# Side-chain recognition between a minibinder and a DUF211 protein

The target is a DUF211 domain-containing protein from Thermoproteaceae.

Target sequence: MSGGDEPLLRRVVLDVDAPSELEIIKLANELGRIKGVAAVYVKVEETDVGVLGLRIVMEGSIDFNEIRRVIEVNGAVIRSIDEVSVGEYILKG

Starting minibinder sequence: SEKAEEERDRKLFVEYHKKAKELLKEVIETGEERELVVPAAFVTFLNVAFTVSAERNGDKVEVREEPEKDEKGRPTVRLRITLKKQ

The two are predicted to dock like this:
């Protein structure tokens, strides 16, 4: 309900914590299969014992609720939404 | 500050991951069910840690979840981990 009227994201940058057991290739592929996703970038920025800090960048025309669902089903947690773009063009901030 | 809180939260994931791995070892070694009460936000993180770690060791586990609340009313989950027989 709450996500049905949200604007579609053109680009988003996420800071994500994940269990070290998570296969990031699997996560990237699943994110890439979300309707409207044109590109997915996943980078391991930090490693702690048992925890990966990921930077995830996605572009397309994407329902954020689907992004969150895929991340959470894979055991990861969004720490912050660092950048968001909506509309046809991406403004260089 | 927000930065201090973010660092603390990551440390909690590290601590609970460590607890989960120790608990998993006990489950595998004894064959007996064990439980761990965790903040609700950590459940899927720990479920992946439990199940993938066991699978890599050639074992399978079942993780059952029982929603609860702590003394301050904050949502927690009691995770019950059992070794699945093959």
């Amino acid at each position: 309900m709450s996500g049905g009227d949200e604007p579609l994201l053109r680009r988003v940058v996420l800071d994500v914590d994940a269990p070290s057991e998570l296969e990031i290739i699997k996560l990237a592929n699943e994110l890439g299969r979300i309707k409207g996703v044109a590109a997915v970038y996943v980078k391991v920025e930090e490693t702690d014992v048992g925890v990966l800090g990921l930077r995830i960048v996605m572009e397309g025309s994407i329902d954020f609720n689907e992004i969150r669902r895929v991340i959470e089903v894979n055991g990861a947690v969004i720490r912050s939404i660092d950048e968001v773009s909506v509309g046809e063009y991406i403004l260089k901030g | 500050s927000e930065k201090a809180e973010e660092e603390r939260d990551r440390k909690l994931f590290v601590e609970y991951h460590k607890k989960a791995k120790e608990l998993l070892k006990e489950v595998i070694e004894t064959g007996e069910e064990r439980e761990l009460v965790v903040p609700a936000a950590f459940v899927t993180f720990l479920n992946v840690a439990f199940t993938v770690s066991a699978e890599r060791n050639g074992d399978k586990v079942e993780v059952r979840e029982e929603p609860e609340k702590d003394e301050k009313g904050r949502p927690t989950v009691r995770l019950r981990i059992t070794l699945k027989k093959q």

All structures and binding outcomes described here come from computation, not from measurement.

## Round 1: F13L

The mutation F13L, in the binder's first helix, is expected to give a stronger binder than the starting design. Phe13 lies against target Val77, whereas leucine rests against target Asp17. Binder Arg10 also gains packing against Asp17, while binder Arg56 loses its packing against target Glu21. The smaller side chain may let the first helix settle more comfortably on the target's strands. F13L is kept, and this variant becomes the reference, the design on which further mutations are made and judged.

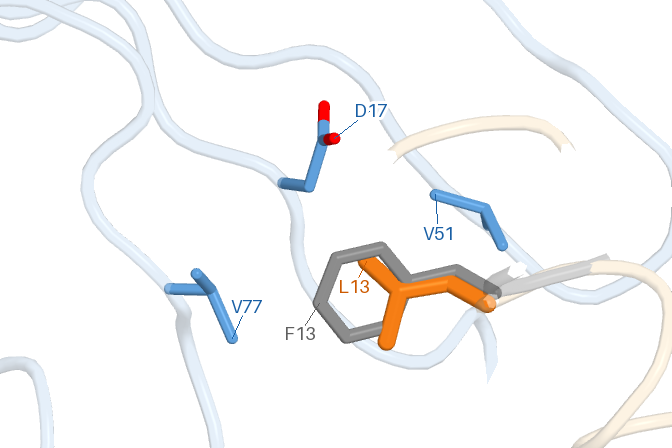
F13L beside target Asp17, Val51 and Val77, with the old side chain in gray, the new one in orange and target residues in blue. Only one of the repeated predictions is pictured each time, with dashes for its possible hydrogen bonds; some don't hold up in repeat predictions, and the text doesn't count them.

## Round 2: V48L

V48L, in the second helix, is disfavored by the calculation. Valine sits against target Pro19, and leucine keeps that contact while reaching target Leu22. Elsewhere, binder Glu6 gains a salt bridge to target Arg79, but binder Thr44 loses touch with target Val73. The longer side chain may nudge the helix out of its preferred position, so added contacts need not mean a better fit. Val48 stays.

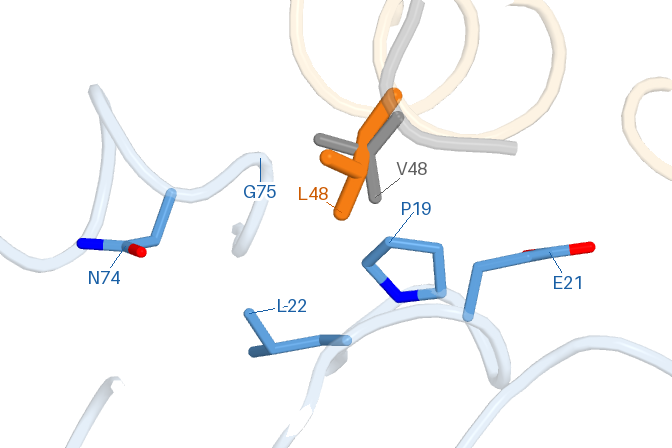
V48L near target Pro19, Glu21 and Leu22.

## Round 3: H17K

With H17K in the first helix, the design is expected to be a far weaker binder. In the reference, His17 hydrogen-bonds to target Glu21 and fits against both that residue and target Gly50. The lysine variant cannot be placed reliably on the target. Although a positive charge might seem to suit glutamate, a flexible chain probably cannot reproduce the shape and directed hydrogen bond of the imidazole ring. His17 is retained.

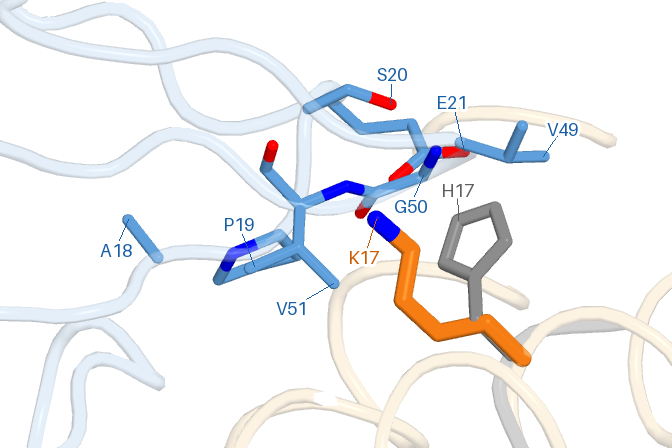
H17K overlaid on the reference pose, near target Ser20, Glu21 and Gly50.

## Round 4: E6D/H17F/F45A

The calculation strongly disfavors E6D/H17F/F45A and finds no dependable bound arrangement. Binder Glu6 only grazes target Arg79 and Ser80, but the other positions are well engaged. Phenylalanine at 17 cannot make histidine's hydrogen bond to target Glu21. Alanine at 45, in the second helix, removes a ring that covers target Ala18, Pro19, Val51 and Gly75. Either loss could be serious, though their effects cannot be separated here. The reference stands.

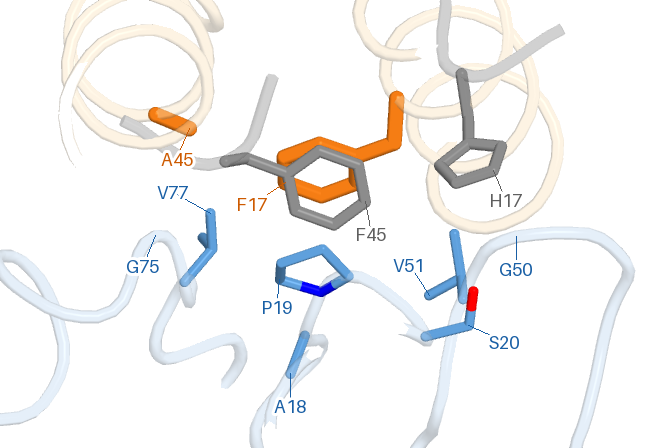
H17F and F45A with target Ala18, Pro19, Gly50, Val51 and Gly75.

## Round 5: R10E/V14I/A41M

R10E/V14I/A41M is expected to be a much weaker binder, and its position on the target is uncertain. Binder Arg10 forms salt bridges with target Asp17 and Glu46, so glutamate there would plausibly turn attraction into repulsion. Isoleucine adds bulk where Val14 meets target Asp48 and Val51, and methionine does so where Ala41 brushes target Val77. The charge reversal is a likely cause, but it is not tested alone. None of these mutations is kept.

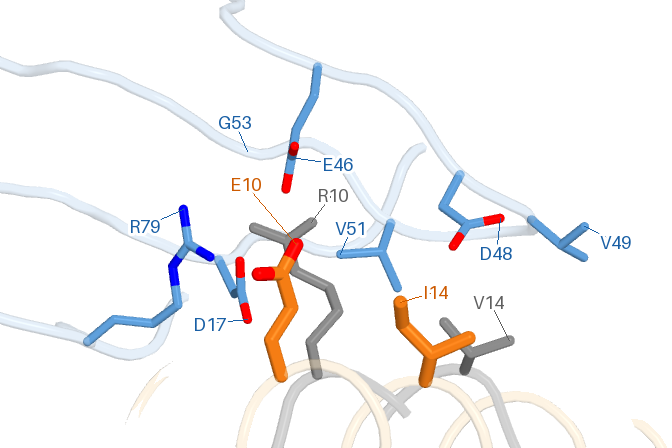
R10E and V14I facing target Asp17, Glu46, Asp48 and Val51.

## Round 6: F45E/V48I

The second-helix pair F45E/V48I is heavily disfavored by the calculation and is dropped. In the reference, Phe45 and Val48 both lean on target Pro19, within a largely nonpolar patch. The variant yields no trustworthy complex. Burying a carboxylate in place of the phenyl ring would probably be costly, and isoleucine's extra carbon may add crowding.

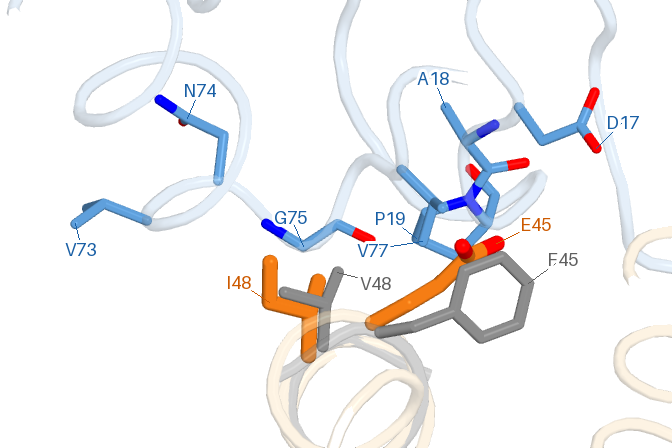
F45E and V48I overlaid on the reference pose, near target Ala18, Pro19 and Gly75.

## Round 7: T44N/A49V

T44N/A49V, also in the second helix, is expected to make a far stronger binder. Thr44 rests against target Val73 and Gly75; asparagine instead contacts target Glu72 and hydrogen-bonds to its backbone. Ala49 scarcely reaches target Glu21, whereas valine packs against it. Binder Glu6 also draws up against target Arg79.

The amide may suit the backbone near the end of the target's helix, while valine may fill spare room beside Glu21. Neither can take the credit alone, and both enter the new reference.

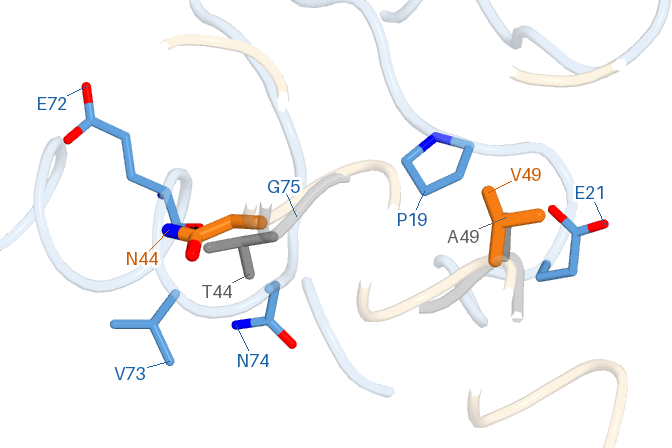
T44N and A49V with target Glu21, Glu72, Val73 and Gly75.

## Round 8: R56Y

R56Y, farther along the second helix, is strongly disfavored by the calculation. Arg56 hydrogen-bonds to the backbone of target Glu21. With tyrosine the binder docks differently, and the new side chain bonds to the backbone of target Ile78 and Arg79. This suggests that the rigid ring fails to support the original arrangement, and that the new bonds do not compensate. Arg56 remains.

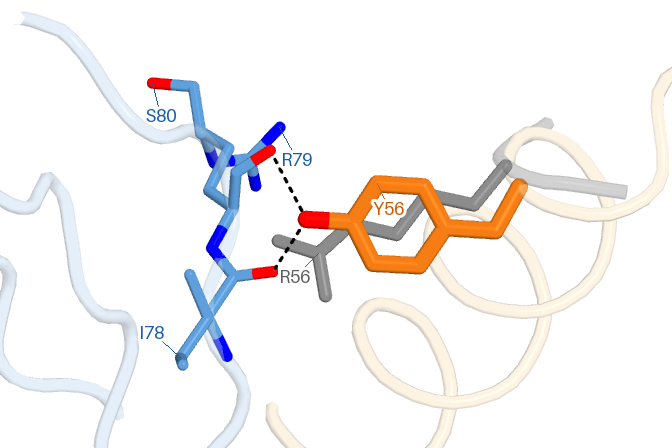
R56Y with the reference binder overlaid on the variant's pose, beside target Ile78, Arg79 and Ser80.

## Round 9: E7D/R10N/V14W

The first-helix combination E7D/R10N/V14W is expected to bind far more weakly, and no convincing docked structure emerges. Binder Glu7 has only a glancing contact with target Arg79. Asparagine at 10, however, lacks the charge and reach that pair arginine with target Asp17 and Glu46, and tryptophan may be too large for Val14's place against target Asp48 and Val51. Either could explain the result. The reference is unchanged.

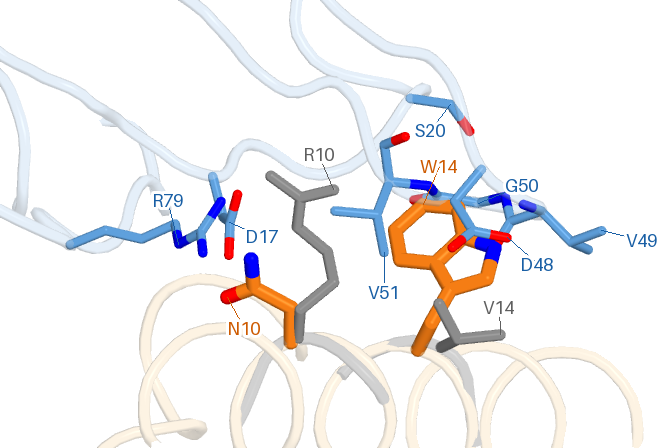
R10N and V14W overlaid on the reference pose, near target Asp17, Asp48 and Val51.

## Round 10: H17M

For H17M, the calculation predicts a much weaker binder. Methionine still touches target Gly50 and adds target Val49, but it gives up histidine's hydrogen bond and packing with target Glu21. The second helix is affected too: binder Phe45 loses target Val51, and binder Val49 loses target Glu21. Together with H17K, this suggests that histidine helps organize the interface in a way these flexible side chains cannot. His17 stays.

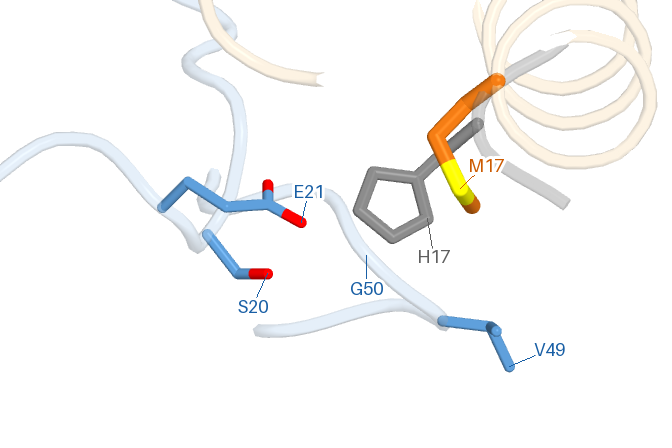
H17M beside target Ser20, Glu21, Val49 and Gly50.

## Round 11: E6A/R10L/V49M

E6A/R10L/V49M is disfavored by the calculation and is not carried forward. Alanine at 6 still contacts target Arg79, and methionine at 49 still contacts target Glu21. Leucine at 10 keeps the packing against target Val51 but forfeits the salt bridges to target Asp17 and Glu46. Binder Lys21 also loses its salt bridge to target Glu21. The missing ion pairs probably explain the decline, while leucine's nonpolar contact may help limit it.

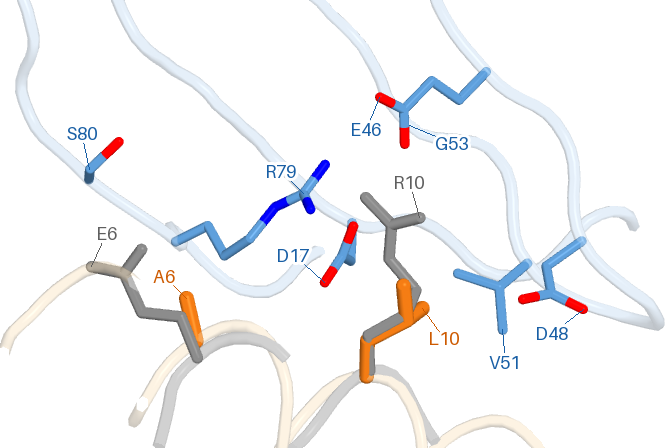
R10L and E6A with target Asp17, Glu46, Val51 and Arg79.

## Round 12: E6Q/L13Y

With E6Q/L13Y, a weaker binder is expected. Glutamine at 6 keeps the contact with target Arg79 and adds a hydrogen bond to its backbone. Tyrosine at 13 trades target Asp17 for target Val77, the partner of the original phenylalanine. The parallel with round 1 suggests that an aromatic ring suits this position less well than leucine, although the paired mutations leave that unproven. The pair is set aside.

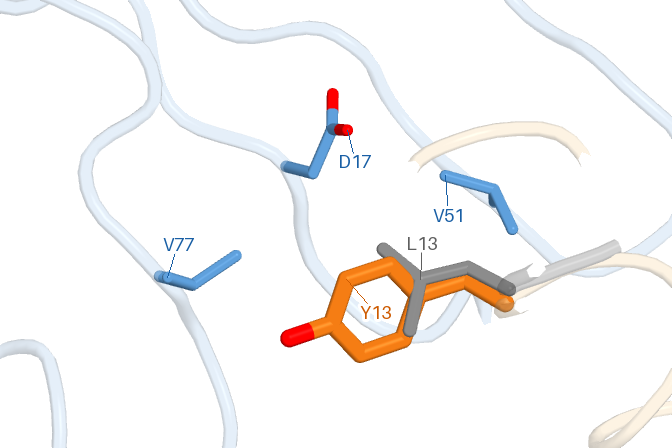
L13Y near target Asp17, Val51 and Val77.

## Round 13: R56L

R56L is disfavored by a wide margin in the calculation, which gives the variant no well-defined binding mode. Leucine's side chain cannot replace arginine's hydrogen bond to the backbone of target Glu21, and it brings no positive charge to this acidic loop. Since tyrosine also fares poorly, the site appears to prefer a long, flexible, basic residue. The reference keeps Arg56.

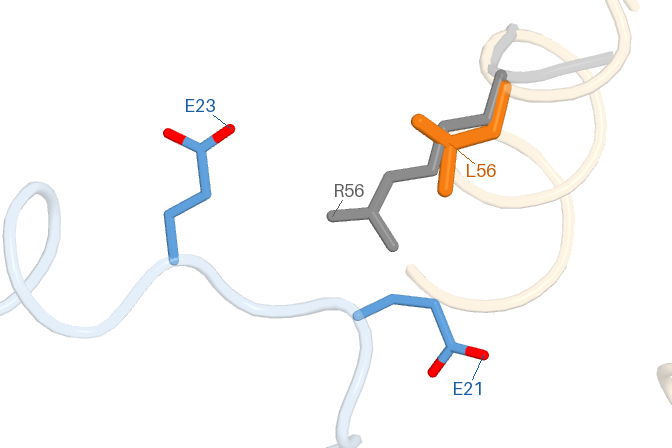
R56L overlaid on the reference pose, beside target Glu21 and Glu23.

## Round 14: V14T/F45D

V14T/F45D is expected to be a far weaker binder, with no reliable placement on the target. Both mutations put polar groups at nonpolar contacts. Threonine introduces a hydroxyl where Val14 meets target Asp48 and Val51, and aspartate replaces the ring lying over target Ala18, Pro19 and Val51. Every variant lacking Phe45 has fared very poorly, which points to that ring, though each carries other mutations. Neither change is kept.

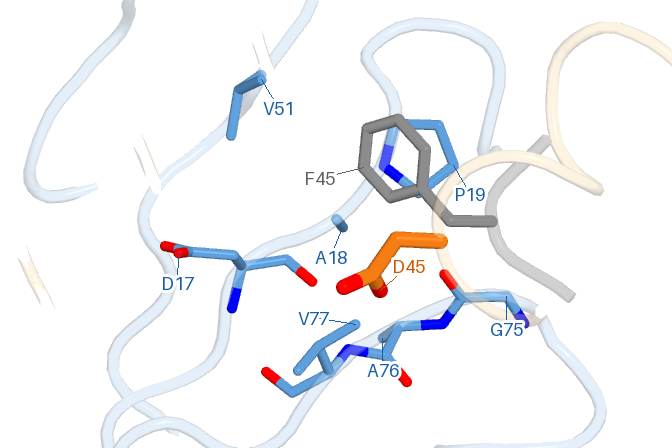
F45D overlaid on the reference pose, near target Ala18, Pro19 and Val51.

## Round 15: E6Q/A41K/L79M

E6Q/A41K/L79M is favored by the calculation and becomes the reference. Gln6 again lies against target Arg79 and hydrogen-bonds to its backbone, as an amide donor can. Lysine at 41, like alanine, only skims target Val77. Binder position 79, in the third strand, makes no lasting target contact as either leucine or methionine. The glutamine bond is the clearest gain, but it also appears in the disfavored variant of round 12, and the other mutations may contribute in ways the contacts do not reveal.

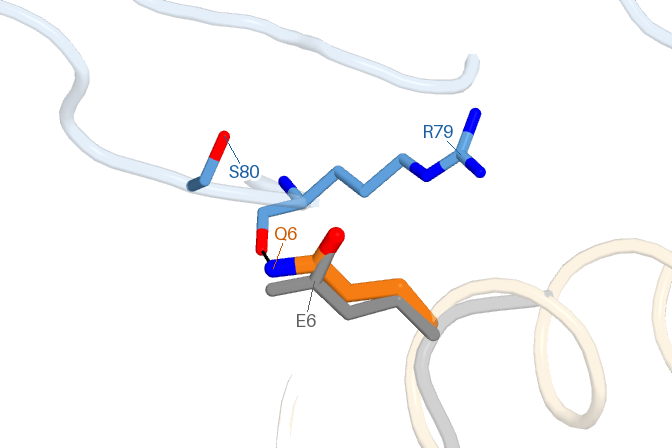
E6Q beside target Arg79 and Ser80.

## Round 16: R10D

R10D is expected to weaken binding greatly, leaving no credible model of the complex. This mutation isolates position 10, where arginine packs against target Asp17 and Val51 and pairs with target Asp17 and Glu46. Target Arg79 is also close and might seem to invite a negative charge. The result suggests that the acidic neighbors matter more, and aspartate is probably too short to preserve the packing as well. Arg10 is retained.

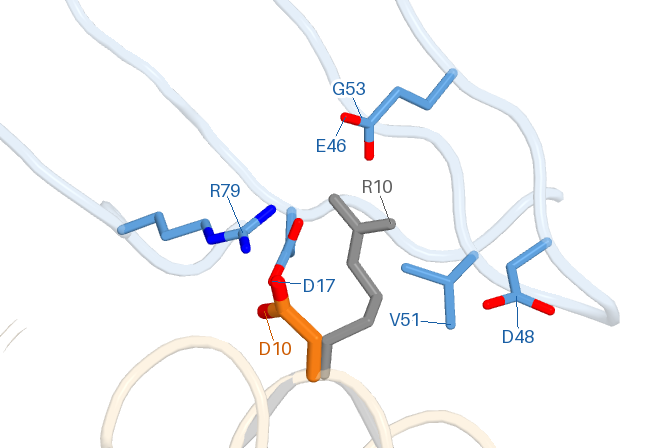
R10D overlaid on the reference pose, among target Asp17, Glu46, Val51 and Arg79.

## Round 17: H17T/V48N

H17T/V48N is sharply disfavored by the calculation, and its bound geometry is unresolved. Threonine is probably too short to span target Glu21 and Gly50 as His17 does. Asparagine puts a polar amide where Val48 meets the hydrocarbon ring of target Pro19. Both could contribute, and neither is adopted.

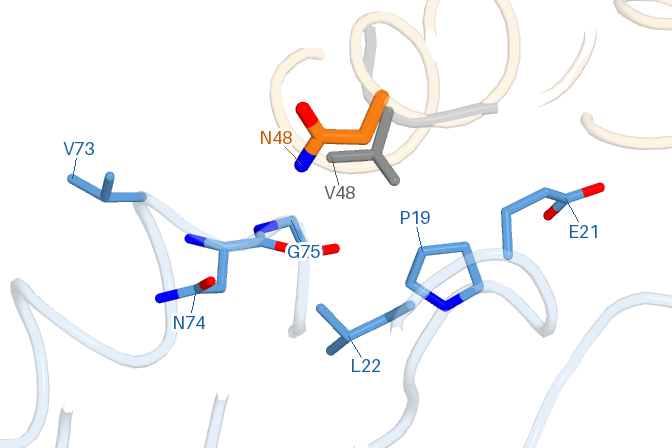
V48N overlaid on the reference pose, near target Pro19, Glu21 and Leu22.

## Round 18: K3P/R56K

K3P/R56K is expected to bind about as well as the reference. Position 3, at the start of the first helix, has no persistent target contact before or after. Lys56 only brushes target Glu21, without arginine's packing or backbone hydrogen bond, and binder Glu7 loses a salt bridge to target Arg79. The contacts do not explain why these losses cost so little. Comparison with tyrosine and leucine suggests that positive charge at 56 may matter more than the particular bond. The reference is unchanged.

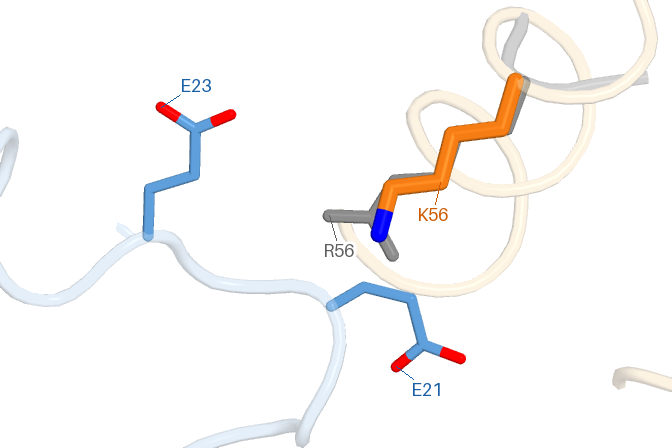
R56K beside target Glu21 and Glu23.

## The resulting design: E6Q/F13L/A41K/T44N/A49V/L79M

The best design of the series combines the mutations of rounds 1, 7 and 15. It is expected to be a far stronger binder than the starting design, and its interface is predicted with confidence.

Final sequence: SEKAEQERDRKLLVEYHKKAKELLKEVIETGEERELVVPAKFVNFLNVVFTVSAERNGDKVEVREEPEKDEKGRPTVRMRITLKKQ

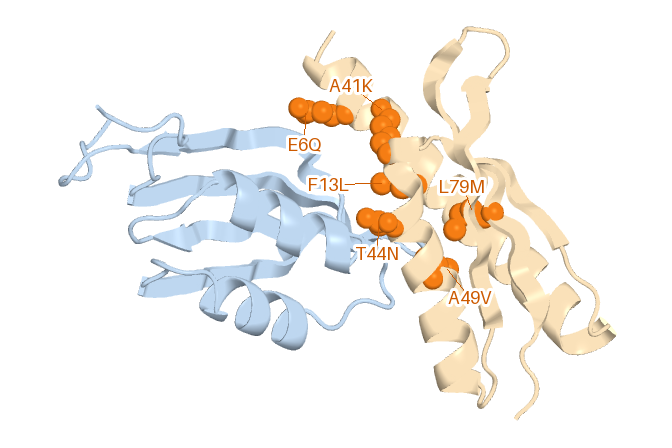
The whole final complex, with the target in pale blue, the binder in pale orange and side chains that differ from the start as orange spheres.

## What this target wants from a binder

Along the binder's first helix, the predictions favor arginine at 10, paired with target Asp17 and Glu46, and histidine at 17, fitted against target Glu21 and Gly50. Single mutations support both choices, as well as leucine over phenylalanine at 13. The favored designs keep a compact valine at 14 against target Asp48 and Val51, and the best has glutamine at 6 bonded to the backbone of target Arg79.

On the second helix, the predictions favor nonpolar cover for target Pro19 from binder Phe45 and Val48. Asparagine at 44, bonded to the backbone of target Glu72, and valine at 49 are favored as a pair. Target Glu21 is the meeting point of the helices, engaged by binder His17, Lys21, Val49, Val52, Ser53 and Arg56. Position 56 appears to need a basic side chain, with lysine tolerated in the combination tried.

The predictions argue against acidic residues at binder position 10, lysine or methionine at 17, leucine at 48, and leucine or tyrosine at 56. Less directly, combined mutations warn against small or acidic residues at 45 and great bulk at 14. Overall, the favored binder offers positive charge to the target's acidic groups and closely sized nonpolar side chains to the patch around target Pro19 and Val51.